# Mutating a nanobody against a heavy-metal-associated domain

The target was a heavy-metal-associated domain-containing protein from Verrucomicrobiota.

Target sequence: MMIEIEVYAPGLRAESRLLELRGQMDLIPQVRYKVDTHHELVYFELDEPTEVSMKDVMEVFTNIGLQPRLVGQVPEELV

Starting nanobody, numbered sequentially along the chain: QVQLQESGGGLVQAGGSLRLSCAVSGITISRFVMYWYRQAPGKQRELVAIINPAGDTEYADSAKGRFTISRDNTKNTVYLQMDNLKPEDTAVYYCNAKTRRENYWGQGTQVTVSS

Computed backbone of the complex, before any changes:
């Protein structure tokens, strides 16, 4: 089963932020992601079962100094 | 107490090379993403290079082809080899170690490139 999360991260399109995002995602290599640089969105895909929490996903952005906003609802599998 | 100690900075003529070292104590760098940043006077600090625990690297456009980040987990040390240096590379260079919960900075080492 696949869990999908979409996060809006204003400021992400800057080169240094994109590289820092990659560094953060390397710490959770089991999580797939795609970046929409133009709209500053990141799409995450997690396979259930997962050890990755919603907090872990959002910390990817706060750890690099961004203020992320979840698009939509928190998936029930991650509550 | 965690300490990141940068060294290897100095004055160099344009076209020259320097190798920066970041010796780390108090933690084992093997699980950290290691970064080099730099900050020139009057400018914001900018990312230069990243190396992850697996040894994969990423570079800012300004550094690609000239700079090489590497790590030696047995010496608990990260390096930045800087070749073909330009006056625009003049800055204080900082080592940074991050995990999901930990973030440590060095004090920086000055690199000055004269024309």
């Amino acid at each position: 089963m696949m869990i999908e999360i979409e996060v809006y991260a204003p400021g992400l399109r800057a080169e240094s932020r994109l590289l820092e995002l990659r560094g953060q995602m390397d710490l959770i290599p089991q999580v797939r992601y795609k970046v929409d640089t133009h709209h500053e969105l990141v799409y995450f895909e997690l396979d259930e079962p997962t050890e990755v929490s919603m907090k872990d996903v959002m910390e990817v952005f706060t750890n690099i100094g961004l203020q992320p906003r979840l698009v939509g609802q928190v998936p029930e599998e991650l509550v | 107490q965690v300490q990141l100690q940068e060294s290897g900075g100095g004055l160099v003529q344009a076209g020259g090379s320097l190798r920066l070292s970041c010796a780390v104590s108090g933690i084992t760098i093997s699980r950290f993403v290691m970064y080099w940043y730099r900050q020139a006077p009057g400018k914001q600090r900018e990312l230069v290079a990243i190396i992850n625990p697996a040894g994969d690297t990423e570079y800012a456009d300004s550094a690609k082809g000239r700079f090489t980040i590497s790590r030696d987990n047995t010496k608990n040390t990260v390096y930045l080899q800087m070749d073909n240096l330009k006056p625009e590379d003049t800055a204080v260079y900082y080592c940074n170690a991050k995990t999901r919960r930990e973030n440590y900075w060095g004090q920086g080492t000055q690199v000055t490139v004269s024309s």

All structures and binding outcomes here were computed, and none was measured.

## Design 1: T99E

The T99E mutation in CDR3 seemed to hurt predicted binding, and it was dropped. Neither the starting nanobody nor this variant could be placed reliably on the target, so contacts offered no explanation.

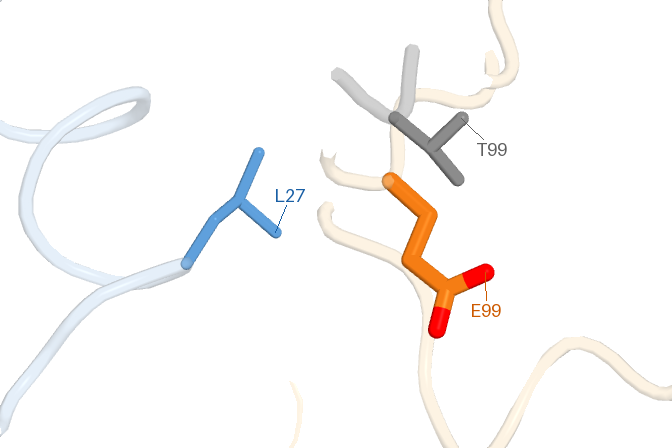
T99E near target L27, with the old side chain in gray, the new one in orange and target residues in blue. In every panel, a dashed line is a polar contact in that particular model; the text follows the consensus of the predictions, so the two can differ.

## Design 2: R100T

Judged against the starting sequence, R100T in CDR3 improved predicted binding. The nanobody now had a defined position, with T100 resting on target L27 and forming a backbone hydrogen bond with target N63. The shorter side chain may have let the loop settle closer. This design became the parent sequence.

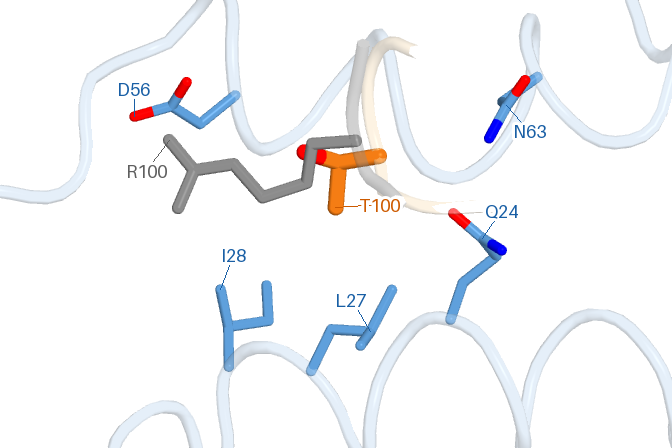
R100T with target Q24, L27, I28, D56 and N63.

## Design 3: Y35F and T100R

With Y35F in CDR1 and T100R in place, the nanobody was predicted to far outbind the parent sequence, and it became the new parent. Y35 had lain against target E20 and hydrogen-bonded to target Q24. The nanobody now shifted, bringing F35 onto target G23, while R100 gave up the threonine's bond to target N63 and lay along target L27 and I28. Binder V33 moved from target G23 to D26, binder L47 moved from target S16 to E20, and binder E58 reached target R22.

Because T100R restored the original arginine, Y35F alone accounted for the gain over the start. Glycine leaves an open patch on a helix, and removing the hydroxyl probably let the ring cover it without burying a polar group.

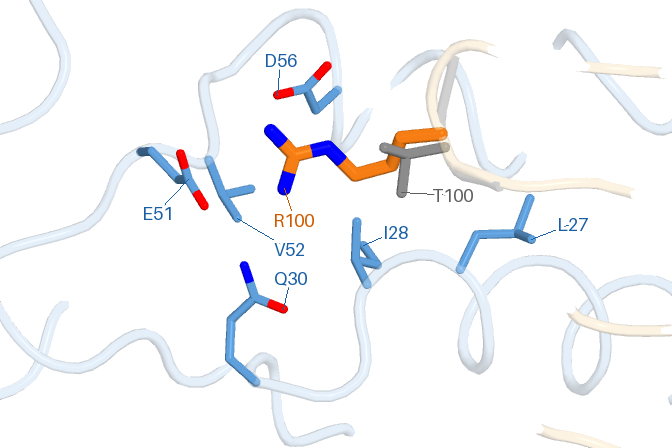
T100R with target L27, I28, E51, V52 and D56, the old binder laid onto the new pose.

## Design 4: N52D and K98R

Together, N52D in CDR2 and K98R in CDR3 seemed to hurt predicted binding badly, and the pair was dropped. N52 had nestled against target D26 and hydrogen-bonded to it, whereas D52 set one negative charge beside another. K98 had only grazed target Q24 and L27, and R98 made firmer contact with that leucine. Repulsion was the likelier culprit, though this design could not separate the mutations.

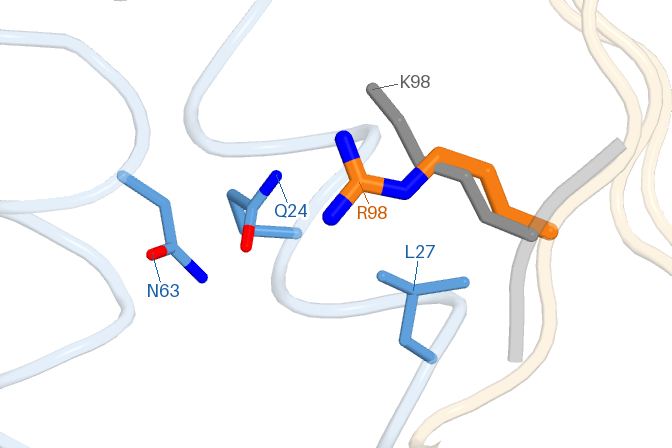
K98R with target Q24, L27 and N63.

## Design 5: I50R

Relative to the parent sequence, I50R in CDR2 made essentially no difference to predicted binding and was not kept. I50 had leaned on target L19. The arginine instead stretched across target R22 and G23 to form a salt bridge with target D26, while binder E58 picked up target L19. The cost of partly burying a charge beside another arginine may have offset the salt bridge.

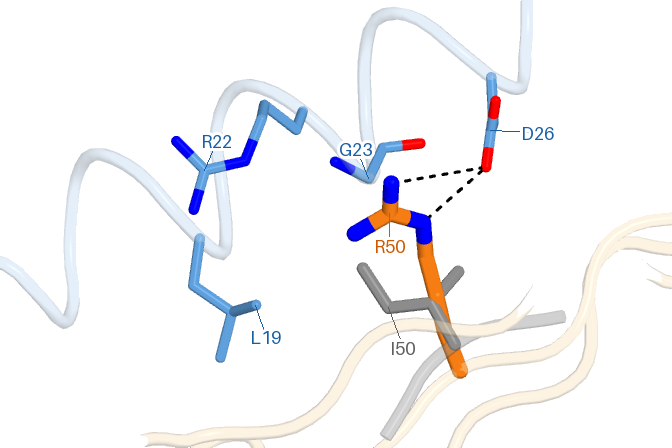
I50R with target L19, R22, G23 and D26.

## Design 6: V33P and E58G

Carrying V33P in CDR1 and E58G in CDR2, the nanobody fell far behind the parent sequence in predicted binding. V33 had sat against target D26 and L27, and E58 had made a salt bridge with target R22. The variant had no dependable binding position and was discarded. Proline constrains the backbone and glycine cannot supply a charge, so either could have been responsible.

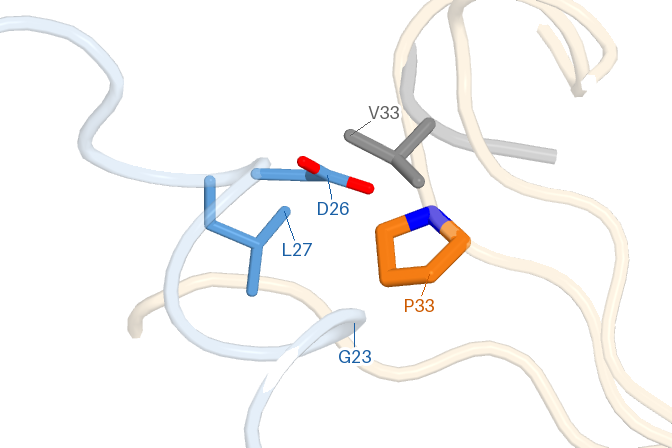
V33P with target G23, D26 and L27.

## Design 7: I50T and E58V

The combination of I50T and E58V seemed very damaging to predicted binding and was dropped. No convincing complex emerged. Threonine offered less nonpolar surface for target L19 than isoleucine had, and valine could not pair with the charge of target R22. Their separate costs remained unknown.

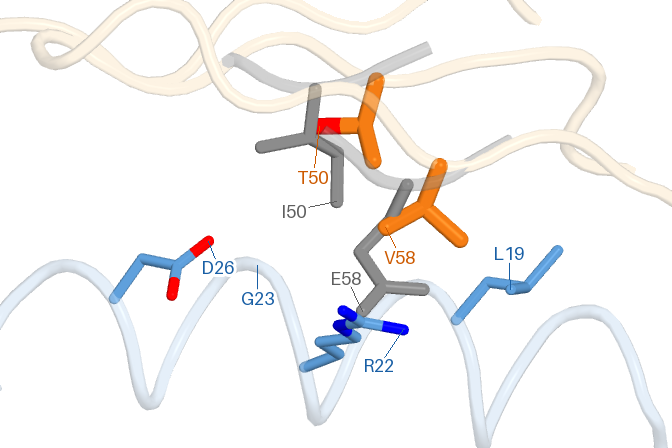
E58V and I50T with target L19, R22, G23 and D26.

## Design 8: V33E and Y59F

Compared with the parent sequence, V33E with Y59F in CDR2 sharply reduced predicted binding, and neither was kept. The nanobody's placement again became uncertain. Y59 had only brushed target E15 and L19, whereas V33 had sat directly on target D26 and L27. A glutamate beside that aspartate was the more obvious liability, although it was not tested alone.

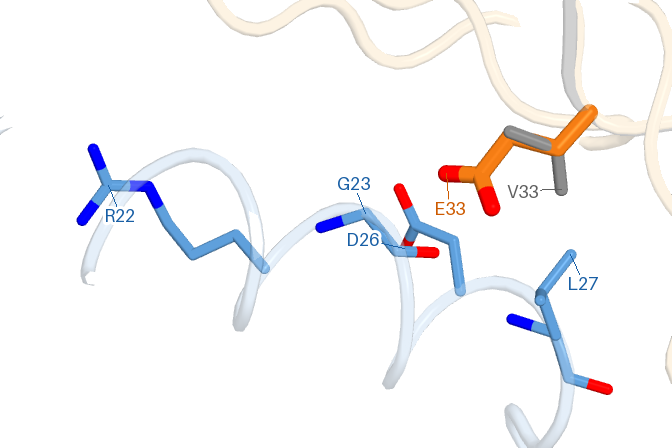
V33E with target R22, G23, D26 and L27, the variant laid onto the earlier design's pose.

## Design 9: F35H

With F35H in place, the nanobody was predicted to bind far less well than the parent sequence, which was retained. F35 had covered target G23, but histidine made no lasting contact with the target. A smaller, more polar ring was apparently a poor cover for the glycine patch.

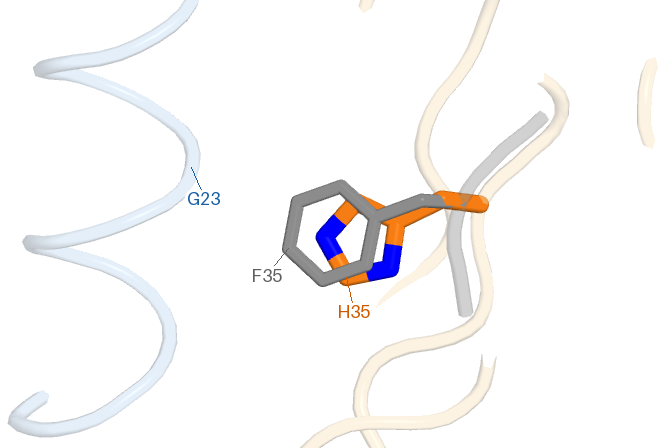
F35H with target G23.

## Design 10: F35T

The F35T mutation seemed to weaken predicted binding greatly and was dropped. Threonine did not keep the phenylalanine's contact with target G23. Binder V33 slid from target D26 to G23, and binder I50 lost target L19. Binder Y37 met target E20 and binder L47 made a backbone hydrogen bond with target S16, without making up the loss. The phenyl ring thus appeared to hold its neighbours in register.

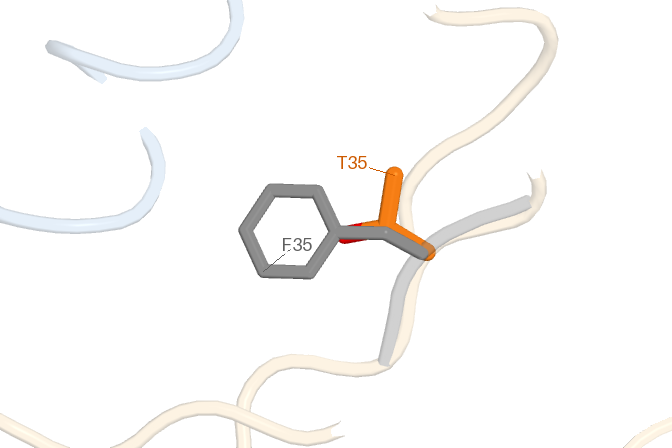
F35T, with the old binder laid onto the new pose and no target residue close enough to draw.

## Design 11: E58N and R100P

Judged against the parent sequence, E58N with R100P greatly diminished predicted binding, and the pair was discarded. N58 lost the salt bridge to target R22 and rested on target L19. P100 kept target L27 but traded I28 for V60 and a backbone hydrogen bond with N63. The whole nanobody shifted, carrying F35 from target G23 to E20, much as Y35 had sat in design 2. That displacement may explain the loss, but it could not be assigned to either mutation.

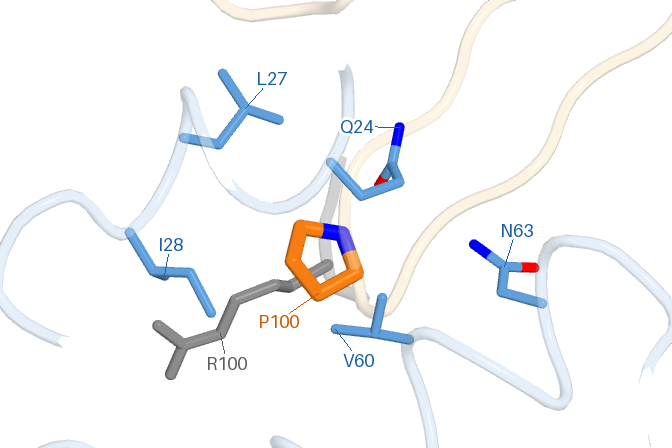
R100P with target Q24, L27, I28, V60 and N63, the old binder laid onto the new pose.

## Design 12: I50W

Bearing I50W, the nanobody was predicted to underperform the parent sequence by a wide margin, so the mutation was dropped. Where isoleucine had fitted against target L19, tryptophan left the complex without a well-defined arrangement. Its rigid double ring was probably too bulky for the space.

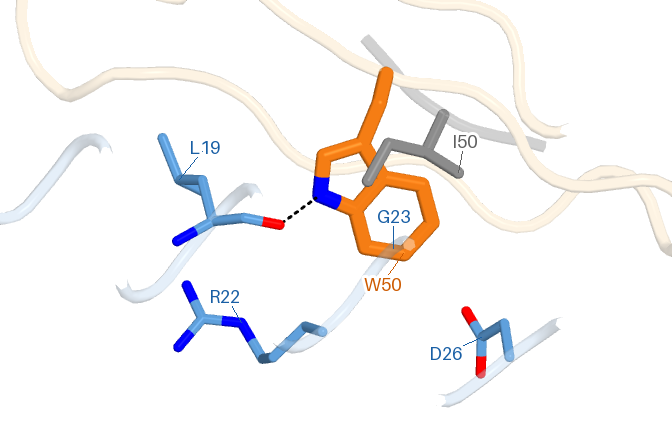
I50W with target L19, R22, G23 and D26.

## Design 13: I50F

The I50F mutation seemed to help predicted binding, and this design became the parent sequence. F50 kept the isoleucine's contact with target L19 and extended over target R22 and G23. A single flat ring apparently filled this stretch of helix without the charge of arginine or the bulk of tryptophan.

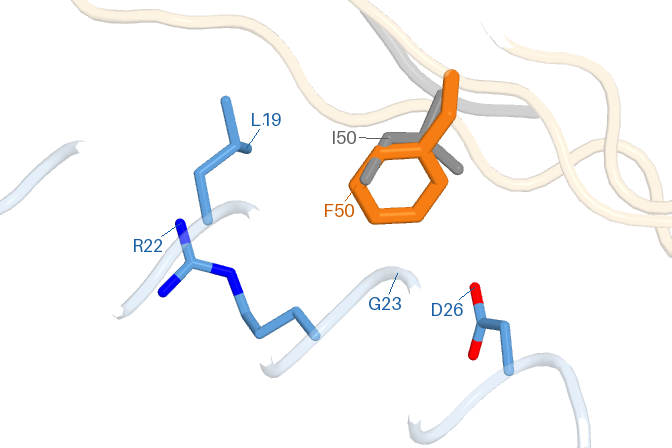
I50F with target L19, R22, G23 and D26.

## Design 14: K98R

Against the new parent sequence, K98R left predicted binding about the same and was not kept. Lysine and arginine both lay on target L27, presumably through their aliphatic stems. Binder R100 moved against target D56 but lost a hydrogen bond to the backbone of target E51. This tolerance pointed to N52D as the main problem in design 4, although the parent had since changed.

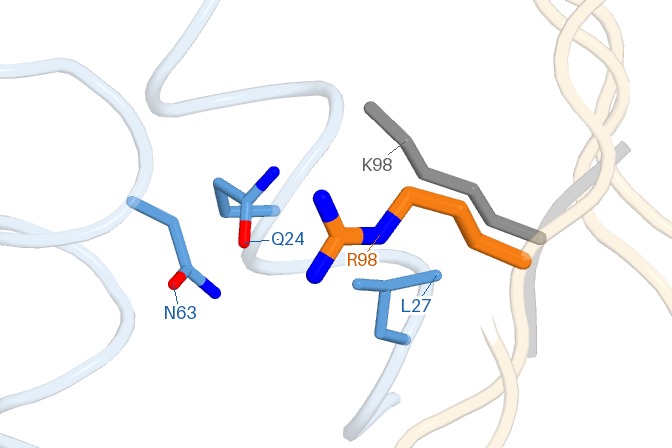
K98R with target Q24, L27 and N63.

## Design 15: F50I and E102T

With F50I and the CDR3 mutation E102T, the nanobody was predicted to bind less well than the parent sequence, which stayed in place. I50 retained target L19 but no longer covered R22 and G23. Neither E102 nor T102 engaged the target consistently. Reversing the gain of design 13 was the simplest explanation.

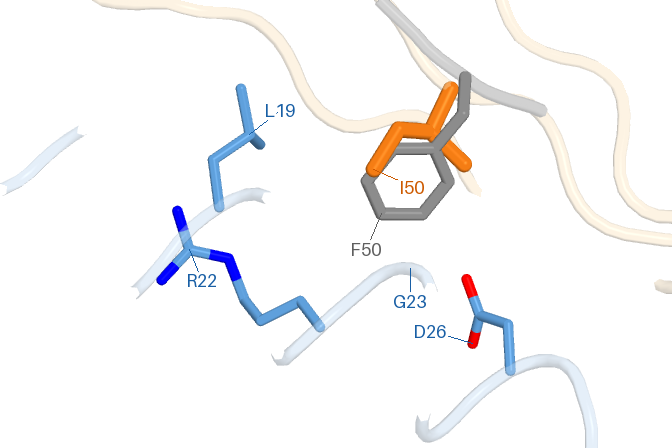
F50I with target L19, R22, G23 and D26.

## Design 16: V33K

The V33K mutation seemed to harm predicted binding severely and was dropped. Valine's contacts with target D26 and L27 gave way to a complex that could not be modelled reliably. Lysine might in principle pair with the aspartate, but the site apparently needed a compact nonpolar group.

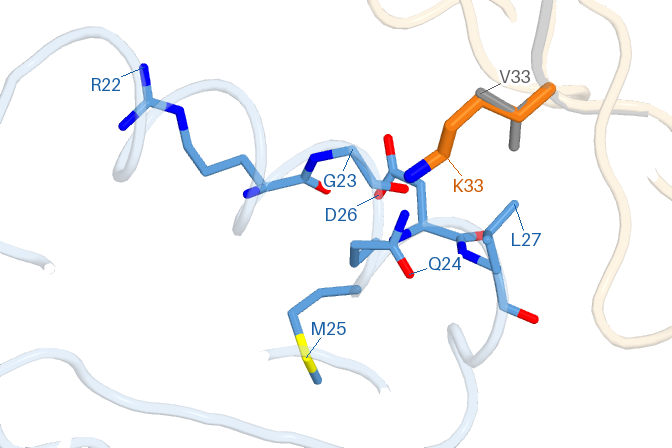
V33K with target G23, D26 and L27, the variant laid onto the earlier design's pose.

## Design 17: R100H

Set against the parent sequence, R100H produced no real change in predicted binding and was not adopted. R100 had lain along target I28, E51 and V52, with a hydrogen bond to the E51 backbone and a salt bridge to target D56. Histidine kept target I28 and hydrogen-bonded to D56, which seemed to be enough.

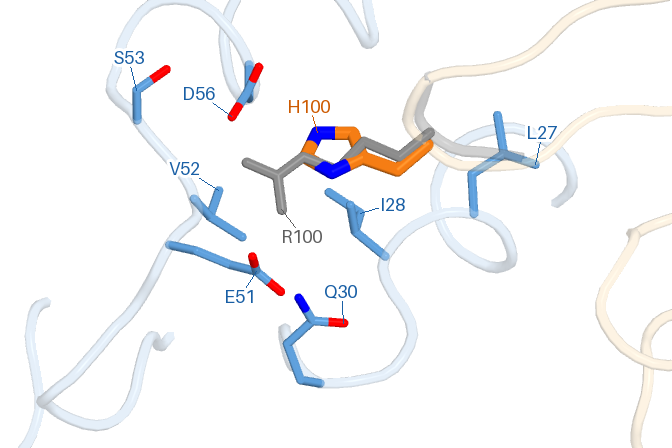
R100H with target I28, E51, V52 and D56.

## Design 18: T99F

With T99F in place, predicted binding fell far below that of the parent sequence, and the mutation was discarded. T99 had only skimmed target L27, yet the variant could not be positioned with confidence. So slight a contact did not explain the loss, and the ring may instead have disturbed CDR3.

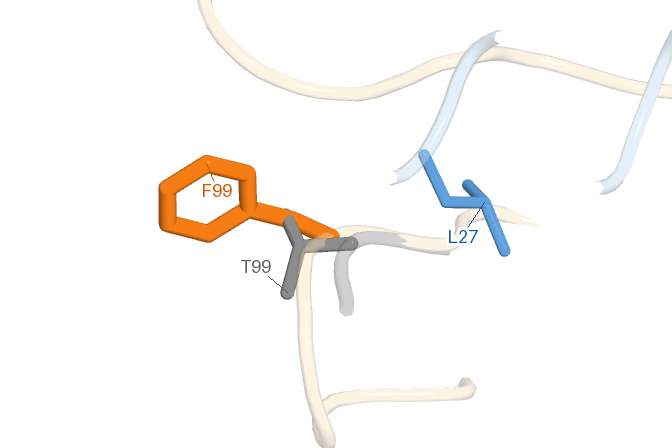
T99F with target L27, the variant laid onto the earlier design's pose.

## Design 19: V33I

The V33I mutation seemed to cost a great deal of predicted binding and was dropped. Like valine, isoleucine touched target D26 and L27, but binder N52 no longer sat snugly against that aspartate. The extra carbon may have crowded it, although the visible change was small for so large an effect.

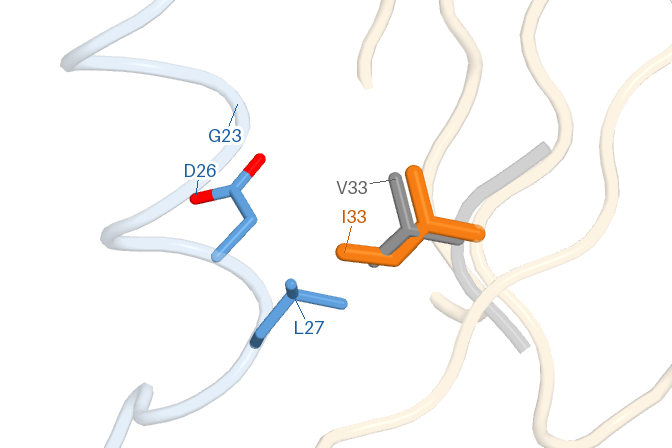
V33I with target G23, D26 and L27.

## The final design

Design 13 was the best overall. It differed from the start only by Y35F and I50F, had a confidently modelled interface and was predicted to bind far better.

Final sequence: QVQLQESGGGLVQAGGSLRLSCAVSGITISRFVMFWYRQAPGKQRELVAFINPAGDTEYADSAKGRFTISRDNTKNTVYLQMDNLKPEDTAVYYCNAKTRRENYWGQGTQVTVSS

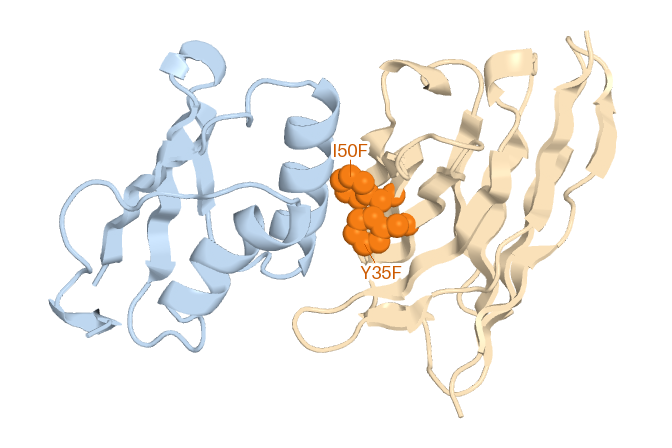
The final complex, with the target in pale blue, the binder in pale orange and the side chains that differ from the start as orange spheres.

## What the target wanted from a binder

The predictions favored nonpolar cover over the target's helical face from L19 to L27. Phenylalanines at binder positions 35 and 50 met over target G23, with F50 also reaching L19 and R22. Binder L47 lay on target L19 and E20, and position 33 needed the compact valine against target D26 and L27.

Around this core, the favored designs paired binder N52 with target D26 and binder E58 with target R22, although neither position was mutated alone. Binder D61 made a backbone hydrogen bond with target E15 despite their like charges. CDR3 allowed some choice: lysine or arginine at 98 against target L27, and arginine or histidine at 100 to reach target I28 and D56.

The predictions argued against polar residues at binder position 35, tryptophan at 50, larger side chains at 33 and replacing T99 with glutamate or phenylalanine. Less directly, they also disfavored putting an acid beside target D26 or removing the one that faced target R22.